Side-chain swaps in a minibinder against an Hpt domain-containing protein

The target is an Hpt domain-containing protein from Enterobacterales.

Target sequence: TQRLYTESSAGDFAALAQTAHRLKGVFAMLNLVPGKQLCETLEHLIREKDATAIEKYISDIDVYVKSLL

Starting binder sequence: DKKISKKIKKLLRRAKETIKENFKGVGISDRMIDKLVDILEKVIEDKDPETAEEAEDAFEEEVEEEIDDDNDALEKLIDFFKGLIILIFLVLKS

All structures and binding effects described here were computed, and none was measured.

Variant 1. The starting design served as the first template, the best design so far against which a variant was judged. Leu87Tyr replaced a leucine in binder helix 4 that lay against the target's Phe27 and Val65. Incorporating it was predicted to reduce affinity, and the template was kept. The model could not place this binder with confidence, so there were no new contacts to read. A rigid ring with a polar hydroxyl may have fitted this nonpolar site poorly.

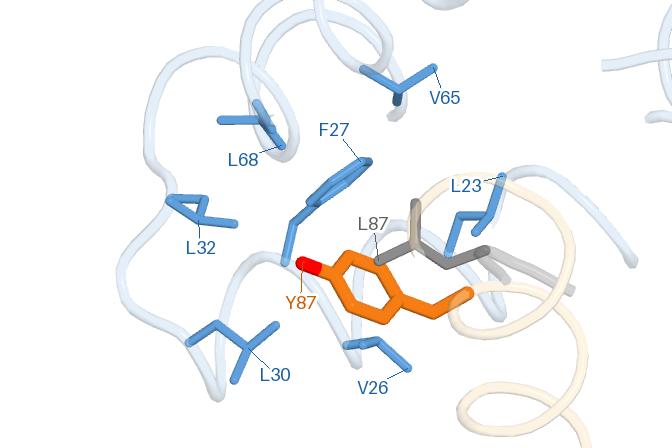
Leu87Tyr with the old side chain in gray, the new one in orange and target residues, including Phe27 and Val65, in blue. Here and below, any dashes link polar atoms that lie close in one sampled model; a bond that most other predictions lack is treated as absent in the text.

Variant 2. Asn22Gln lengthened a helix 1 amide that rested on the target's Met29. Per the model, the swap probably left recognition of the target intact, and it was not carried forward. Gln22 still touched Met29 and made a hydrogen bond to its backbone. The position seemed to accept either amide, and the new bond brought no evident advantage.

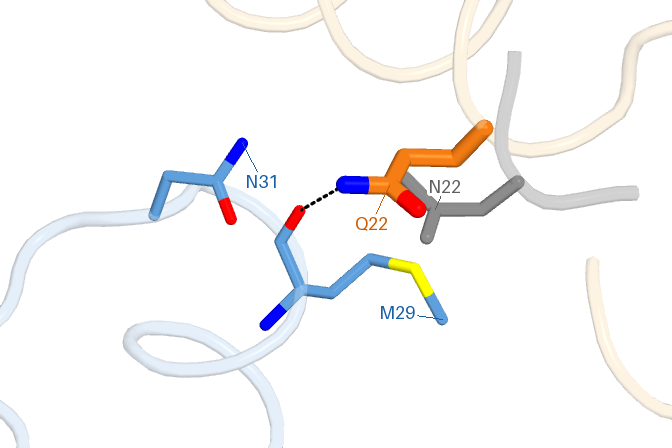
Asn22Gln beside target residues Met29 and Asn31.

Variant 3. Leu11Phe in helix 1 and Asp79Glu in helix 4 were made together, at positions that had no steady contact with the target. With both, the binder was predicted to bind more avidly, and this variant became the template. Phe11 reached the target's Leu68 and Leu69, Glu79 still made no lasting contact, and the binder's Val91 picked up the target's Lys66. A larger ring covering two leucines is a plausible source of the gain, but neither swap was tried alone, so the credit could not be assigned.

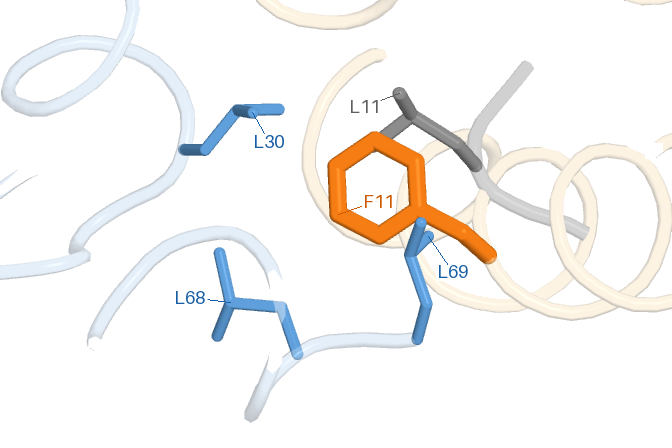
Leu11Phe with target residues Leu30, Leu68 and Leu69.

Variant 4. Leu84Gly removed a helix 4 side chain that only grazed the target's Val26 and Leu30. With this swap, the modelled association seemed to deteriorate sharply, and the template stood. Gly84 kept just a faint contact with Val26. So small a change at the interface hardly explained the drop. Glycine is a poor helix former, and the leucine may also have supported the binder's own core.

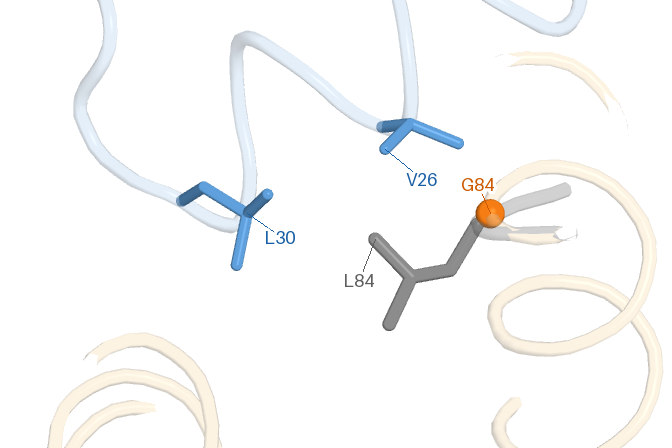
Leu84Gly near target residues Val26 and Leu30.

Variant 5. Ile19Phe altered a helix 1 residue that sat on the target's Leu30, while Gly83Pro altered a helix 4 residue in light contact with the target's Arg22, Leu23 and Val26. For predicted binding, the pair was very harmful, and both were dropped. No reliable arrangement of the complex emerged. Proline lacks the backbone NH that a helix needs, and phenylalanine may have crowded Leu30, so either or both could have been responsible.

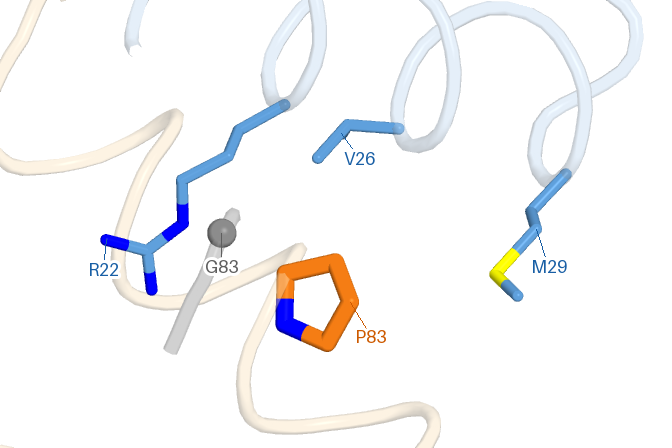
Gly83Pro with target residues Arg22, Val26 and Met29.

Variant 6. Arg14Gln exchanged a charged helix 1 residue, which only brushed the target's Leu68, for a shorter, neutral one. Incorporating it was predicted to boost affinity greatly, and it entered the template. Gln14 had no steady target contact of its own. Elsewhere on the helix, the binder's Lys7 gained hydrogen bonds to the backbone of the target's Lys66 and Ser67, and Phe11 extended its contacts to the target's Leu30. The effect thus appeared indirect: removing a long, charged side chain beside a nonpolar patch may have let helix 1 sit more snugly.

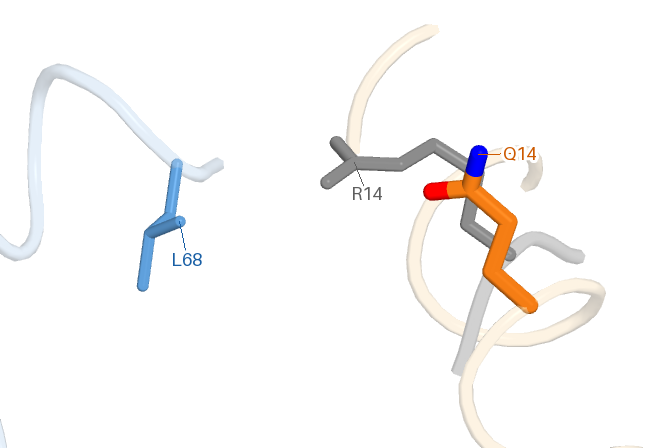
Arg14Gln next to target residue Leu68.

Variant 7. Val91Ile added one carbon to a helix 4 residue that touched the target's Val65, Lys66 and Leu69. Per the model, it probably impaired recognition, and valine stayed. Ile91 held on to Val65 and Leu69 but not Lys66. The two backbone hydrogen bonds from the binder's Lys7 also vanished, as did the contact of Phe11 with the target's Leu30. The extra nonpolar bulk may have nudged the target's final helix away from binder helix 1.

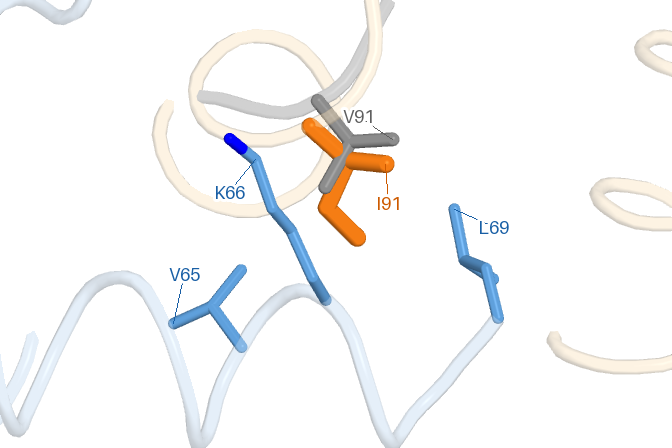
Val91Ile with target residues Val65, Lys66 and Leu69.

Variant 8. Leu90Ile moved the branch point of a helix 4 side chain lying on the target's Leu23 and Val65. With it, the binder was expected to bind much as before, and the template did not change. Ile90 kept Val65 and traded Leu23 for the target's Gln2 and Asp62. The binder's Leu87 likewise traded the target's Leu23 for Leu69, while Lys7 lost its bond to the target's Lys66 and Ser94 left the target's Gln2. An aliphatic residue of the same size apparently rearranged the packing at little net cost.

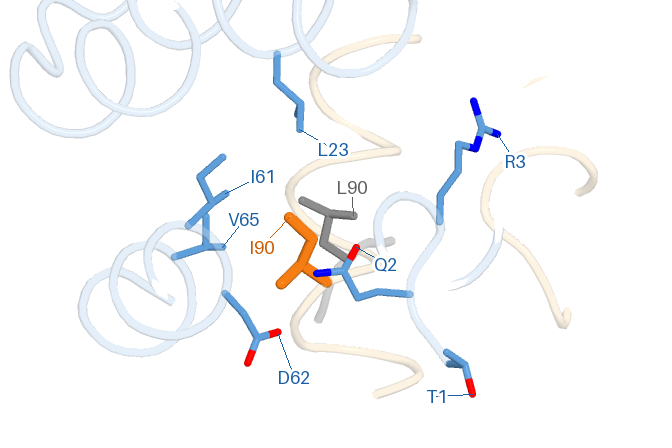
Leu90Ile among target residues including Gln2, Leu23, Asp62 and Val65.

Variant 9. Val91Lys put a long, positively charged side chain where valine had met the target's Val65, Lys66 and Leu69. With this swap, the computed association seemed to improve, and the variant became the template. Lys91 lay along Leu69 and formed a hydrogen bond to its backbone. The binder's Lys93 gained backbone-to-backbone hydrogen bonds with the target's Thr1 and Gln2, although Ile88 lost the target's Leu69 and Ser94 lost Gln2. Lysine probably suited this spot because its carbon chain could cover the leucine while its amino group reached backbone oxygen at the very end of the target sequence.

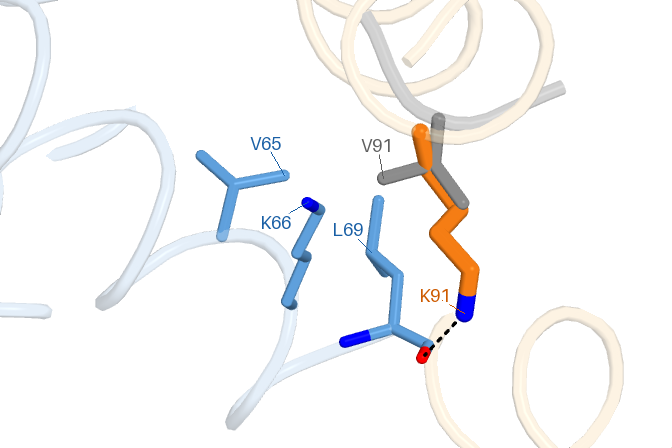
Val91Lys with target residues Val65, Lys66 and Leu69.

Variant 10. Lys91Leu replaced the lysine that both touched the target's Leu69 and bonded to its backbone. For binding to the target, it was predicted to be harmful, so lysine remained. Leu91 contacted the target's Val65 and Leu69 but made no hydrogen bond. The binder's Lys7 also lost its bond to the target's Ser67, and Phe11 came away from the target's Leu30 and Leu69. Together with the valine and isoleucine results, this suggested that position 91 gained more from a polar tip than from added nonpolar surface.

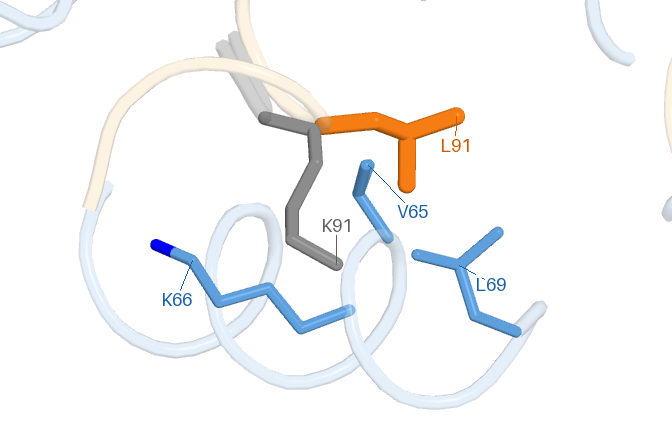
Lys91Leu with target residues Val65, Lys66 and Leu69.

Variant 11. Phe23Val shrank a helix 1 residue whose ring rested on the target's Met29. Incorporating it was not predicted to alter affinity appreciably, and the template was retained. Val23 scarcely reached Met29, while the binder's Asn22 gained a hydrogen bond to the target's Asn31. Either the ring had contributed little or the new bond made up for its loss.

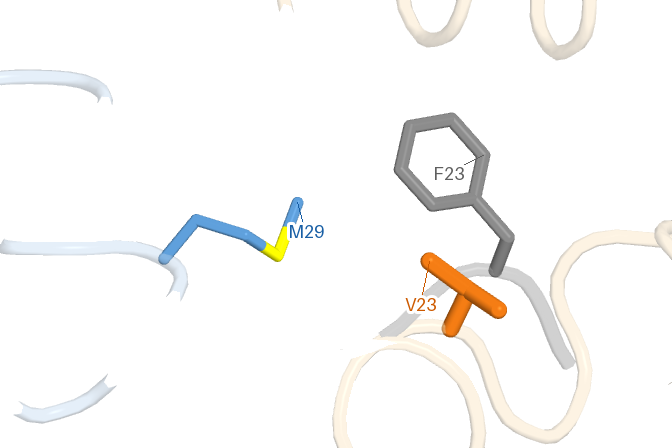
Phe23Val beside target residue Met29.

Variant 12. Leu90Tyr introduced an aromatic ring where leucine, in the current template, nestled among the target's Gln2, Leu4, Leu23 and Val65. Per the model, it probably impaired recognition severely, and it was discarded. Tyr90 touched Gln2, Asp62 and Val65, giving up Leu4 and Leu23. The losses spread: the binder's Ile8, Phe11 and Ile86 parted from the target's Leu69, Leu32 and Arg22, respectively. Isoleucine had been tolerated despite leaving Leu23, so the likelier problem was a ring too large for the site, which disturbed the fit of both helices.

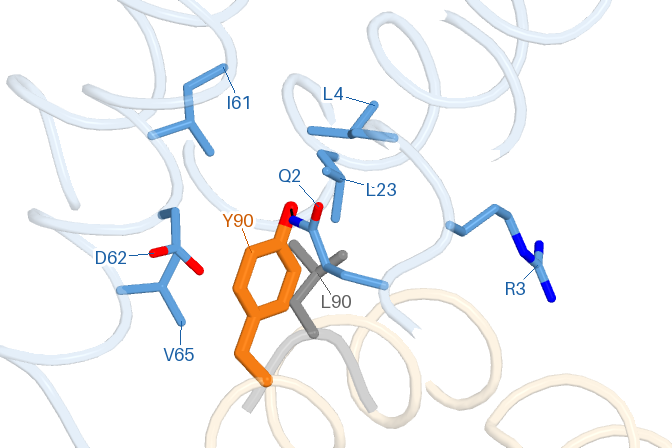
Leu90Tyr among target residues including Gln2, Leu4, Leu23, Asp62 and Val65.

Variant 13. Lys93Ile changed a residue near the end of helix 4 whose backbone was hydrogen-bonded to that of the target's Thr1 and Gln2. With it, the binder was predicted to bind less avidly, and lysine was kept. Ile93 merely leaned on Gln2. The binder's Leu90 shifted from Gln2 to Thr1, gaining a backbone hydrogen bond there. Although the lost bonds belonged to the main chain, a side chain branched close to the backbone may have disfavored the shape they required.

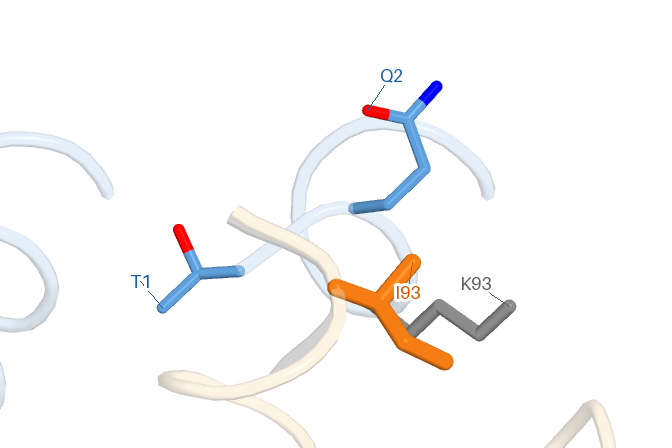
Lys93Ile with target residues Thr1 and Gln2.

Variant 14. Phe80Arg placed a charge in helix 4 where a ring had covered the target's Val26, Met29 and Leu30. With this swap, the modelled association seemed to deteriorate greatly, and the template was unchanged. Arg80 touched only the target's Gly25 and Met29. The binder's Thr18 and Asn22 found the target's Asn31, and Ile19 found Met29. However, Asn22 stopped packing against Met29, Leu90 left the target's Leu23, and Lys93 lost its bond to the target's Thr1. Arginine was probably a poor substitute on a nonpolar patch that offered no acidic partner.

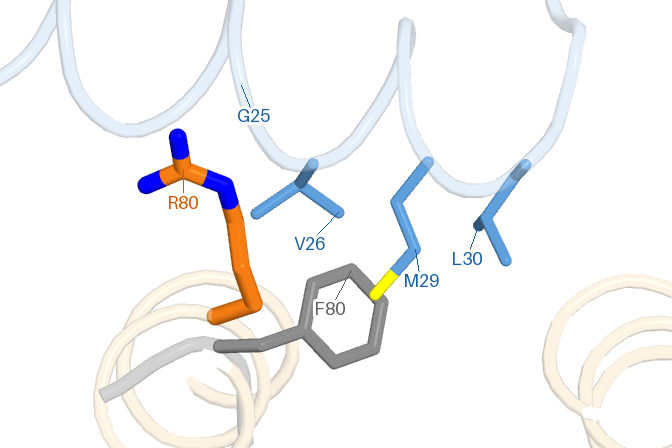
Phe80Arg with target residues Gly25, Val26, Met29 and Leu30.

Variant 15. Glu56Lys reversed the charge of a helix 3 residue that formed salt bridges with the target's Arg3 and Arg22. For predicted binding, it was harmful, and glutamate stayed. Lys56 sat close to both arginines, so repulsion presumably replaced attraction. A salt bridge from the binder's Glu53 to Arg3 appeared but evidently did not compensate. The binder's Leu90 also moved from the target's Gln2 to Thr1, taking over the backbone bond that Lys93 had made there.

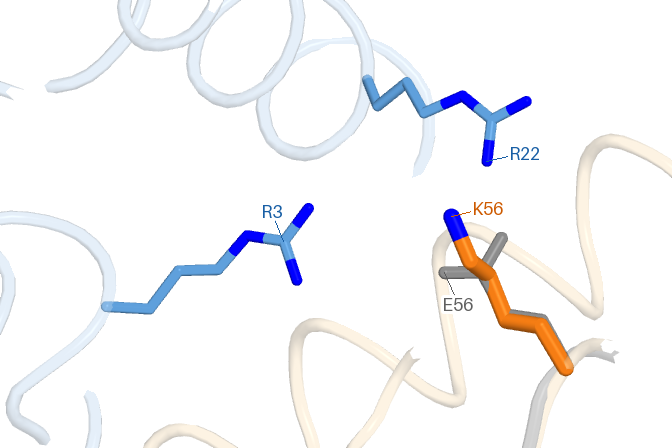
Glu56Lys facing target residues Arg3 and Arg22.

Variant 16. Ile8Val trimmed one carbon from a helix 1 residue in contact with the target's Leu69. Incorporating it was predicted to reduce affinity, and it was not adopted. Val8 still touched Leu69, but the binder's Lys93 lost both backbone bonds to the target's Thr1 and Gln2. The local contacts did not explain this outcome, though the smaller residue may have loosened the packing between the binder's helices.

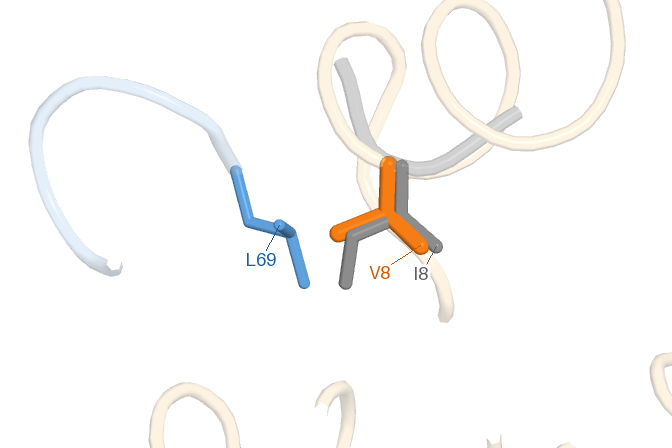
Ile8Val beside target residue Leu69.

Variant 17. Leu87Trp brought the largest side chain to a helix 4 position that by now contacted the target's Leu23, Phe27, Val65 and Leu69. Per the model, it probably caused a large loss of recognition, and leucine was retained. As with tyrosine, the complex could not be modelled with confidence. The site most likely lacked room for a bulky aromatic ring.

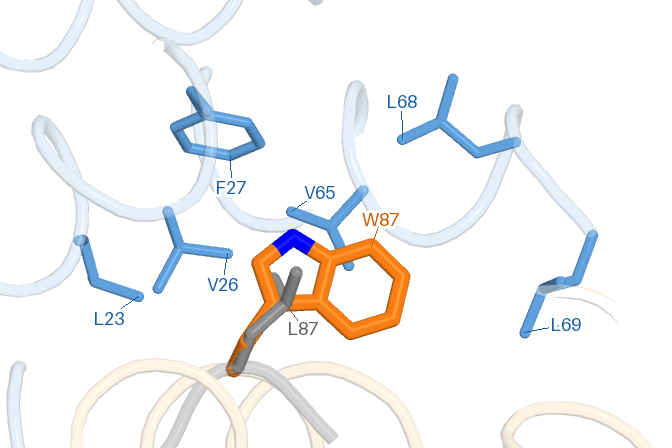
Leu87Trp among target residues including Leu23, Phe27, Val65 and Leu69.

Variant 18. Leu87Val shortened the same leucine, which spanned the target's Leu23, Phe27, Val65 and Leu69. With it, the binder was expected to bind far less avidly, and the template stood. Val87 reached only Phe27 and Val65. The binder's Lys7 lost its bond to the target's Ser67, and Ile8 and Ile86 lost the target's Leu69 and Arg22, respectively. Valine seemed to underfill a site that the aromatics had overfilled, pointing to a narrow preference for leucine's size and shape.

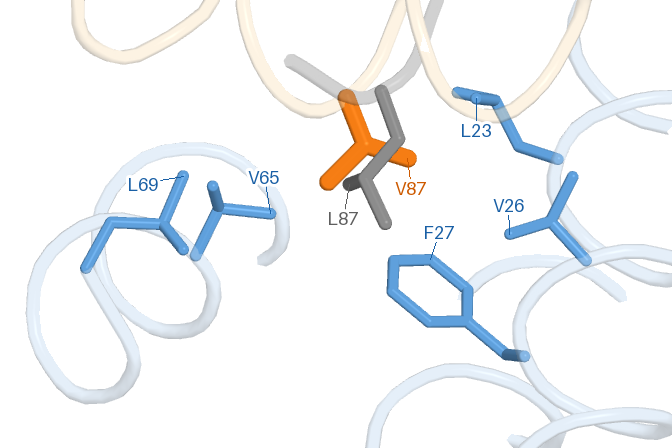
Leu87Val among target residues including Leu23, Phe27, Val65 and Leu69.

Variant 19. Asn22Met removed a helix 1 amide from a residue that, in this template, touched the target's Met29 and hydrogen-bonded to its backbone. With this swap, the computed association seemed to deteriorate drastically, and it was rejected. The model found no dependable placement for the binder. Because glutamine had been tolerated, extra length was an unlikely cause, and the loss of a side-chain hydrogen-bond donor fitted both results better.

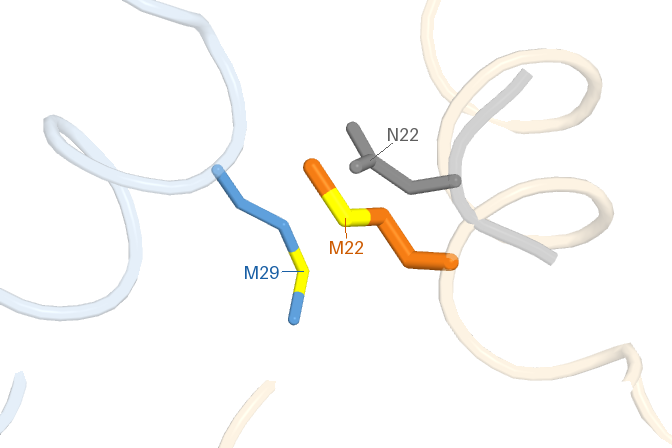
Asn22Met beside target residue Met29.

The best design overall was variant 9, which carried Leu11Phe, Arg14Gln, Asp79Glu and Val91Lys. Its interface was modelled with confidence, and it was predicted to bind far better than the starting design.

Final binder sequence: DKKISKKIKKFLRQAKETIKENFKGVGISDRMIDKLVDILEKVIEDKDPETAEEAEDAFEEEVEEEIDDDNDALEKLIEFFKGLIILIFLKLKS

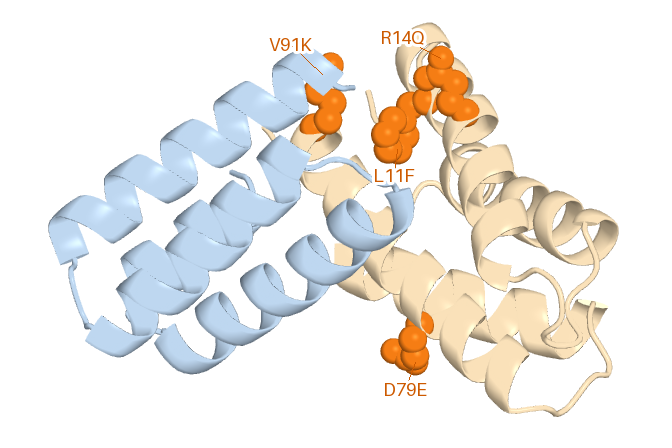
The whole final complex, with the target in pale blue, the binder in pale orange and the side chains that differ from the start as orange spheres.

For this target, the predictions favored a closely fitted nonpolar center supplied by binder helix 4. Position 87 preferred leucine against the target's Leu23, Phe27, Val65 and Leu69. Position 90 accepted leucine or isoleucine beside the target's Val65, and Phe80 suited the target's Val26, Met29 and Leu30. On binder helix 1, the best design used Ile8 and Phe11 to cover the target's Leu69, with Phe11 also reaching Leu30, Leu32 and Leu68. Neutral glutamine was strongly favored over arginine at binder position 14, while position 23 tolerated a smaller residue.

Around that center, the predictions favored polar groups with specific partners. These were an acid at binder position 56 for the target's Arg3 and Arg22, an amide at 22 for the backbone of the target's Met29, and lysine at 91 for the backbone of the target's Leu69. Lysine was also preferred to isoleucine at 93, where the binder's backbone met the target's first two residues.

The predictions argued against bulky rings at binder positions 87 and 90, smaller side chains at 8 and 87, and positive charge at 56 and 80. They also disfavored purely nonpolar residues at 22 and 91, glycine at 84, and the combination of Phe19 with Pro83.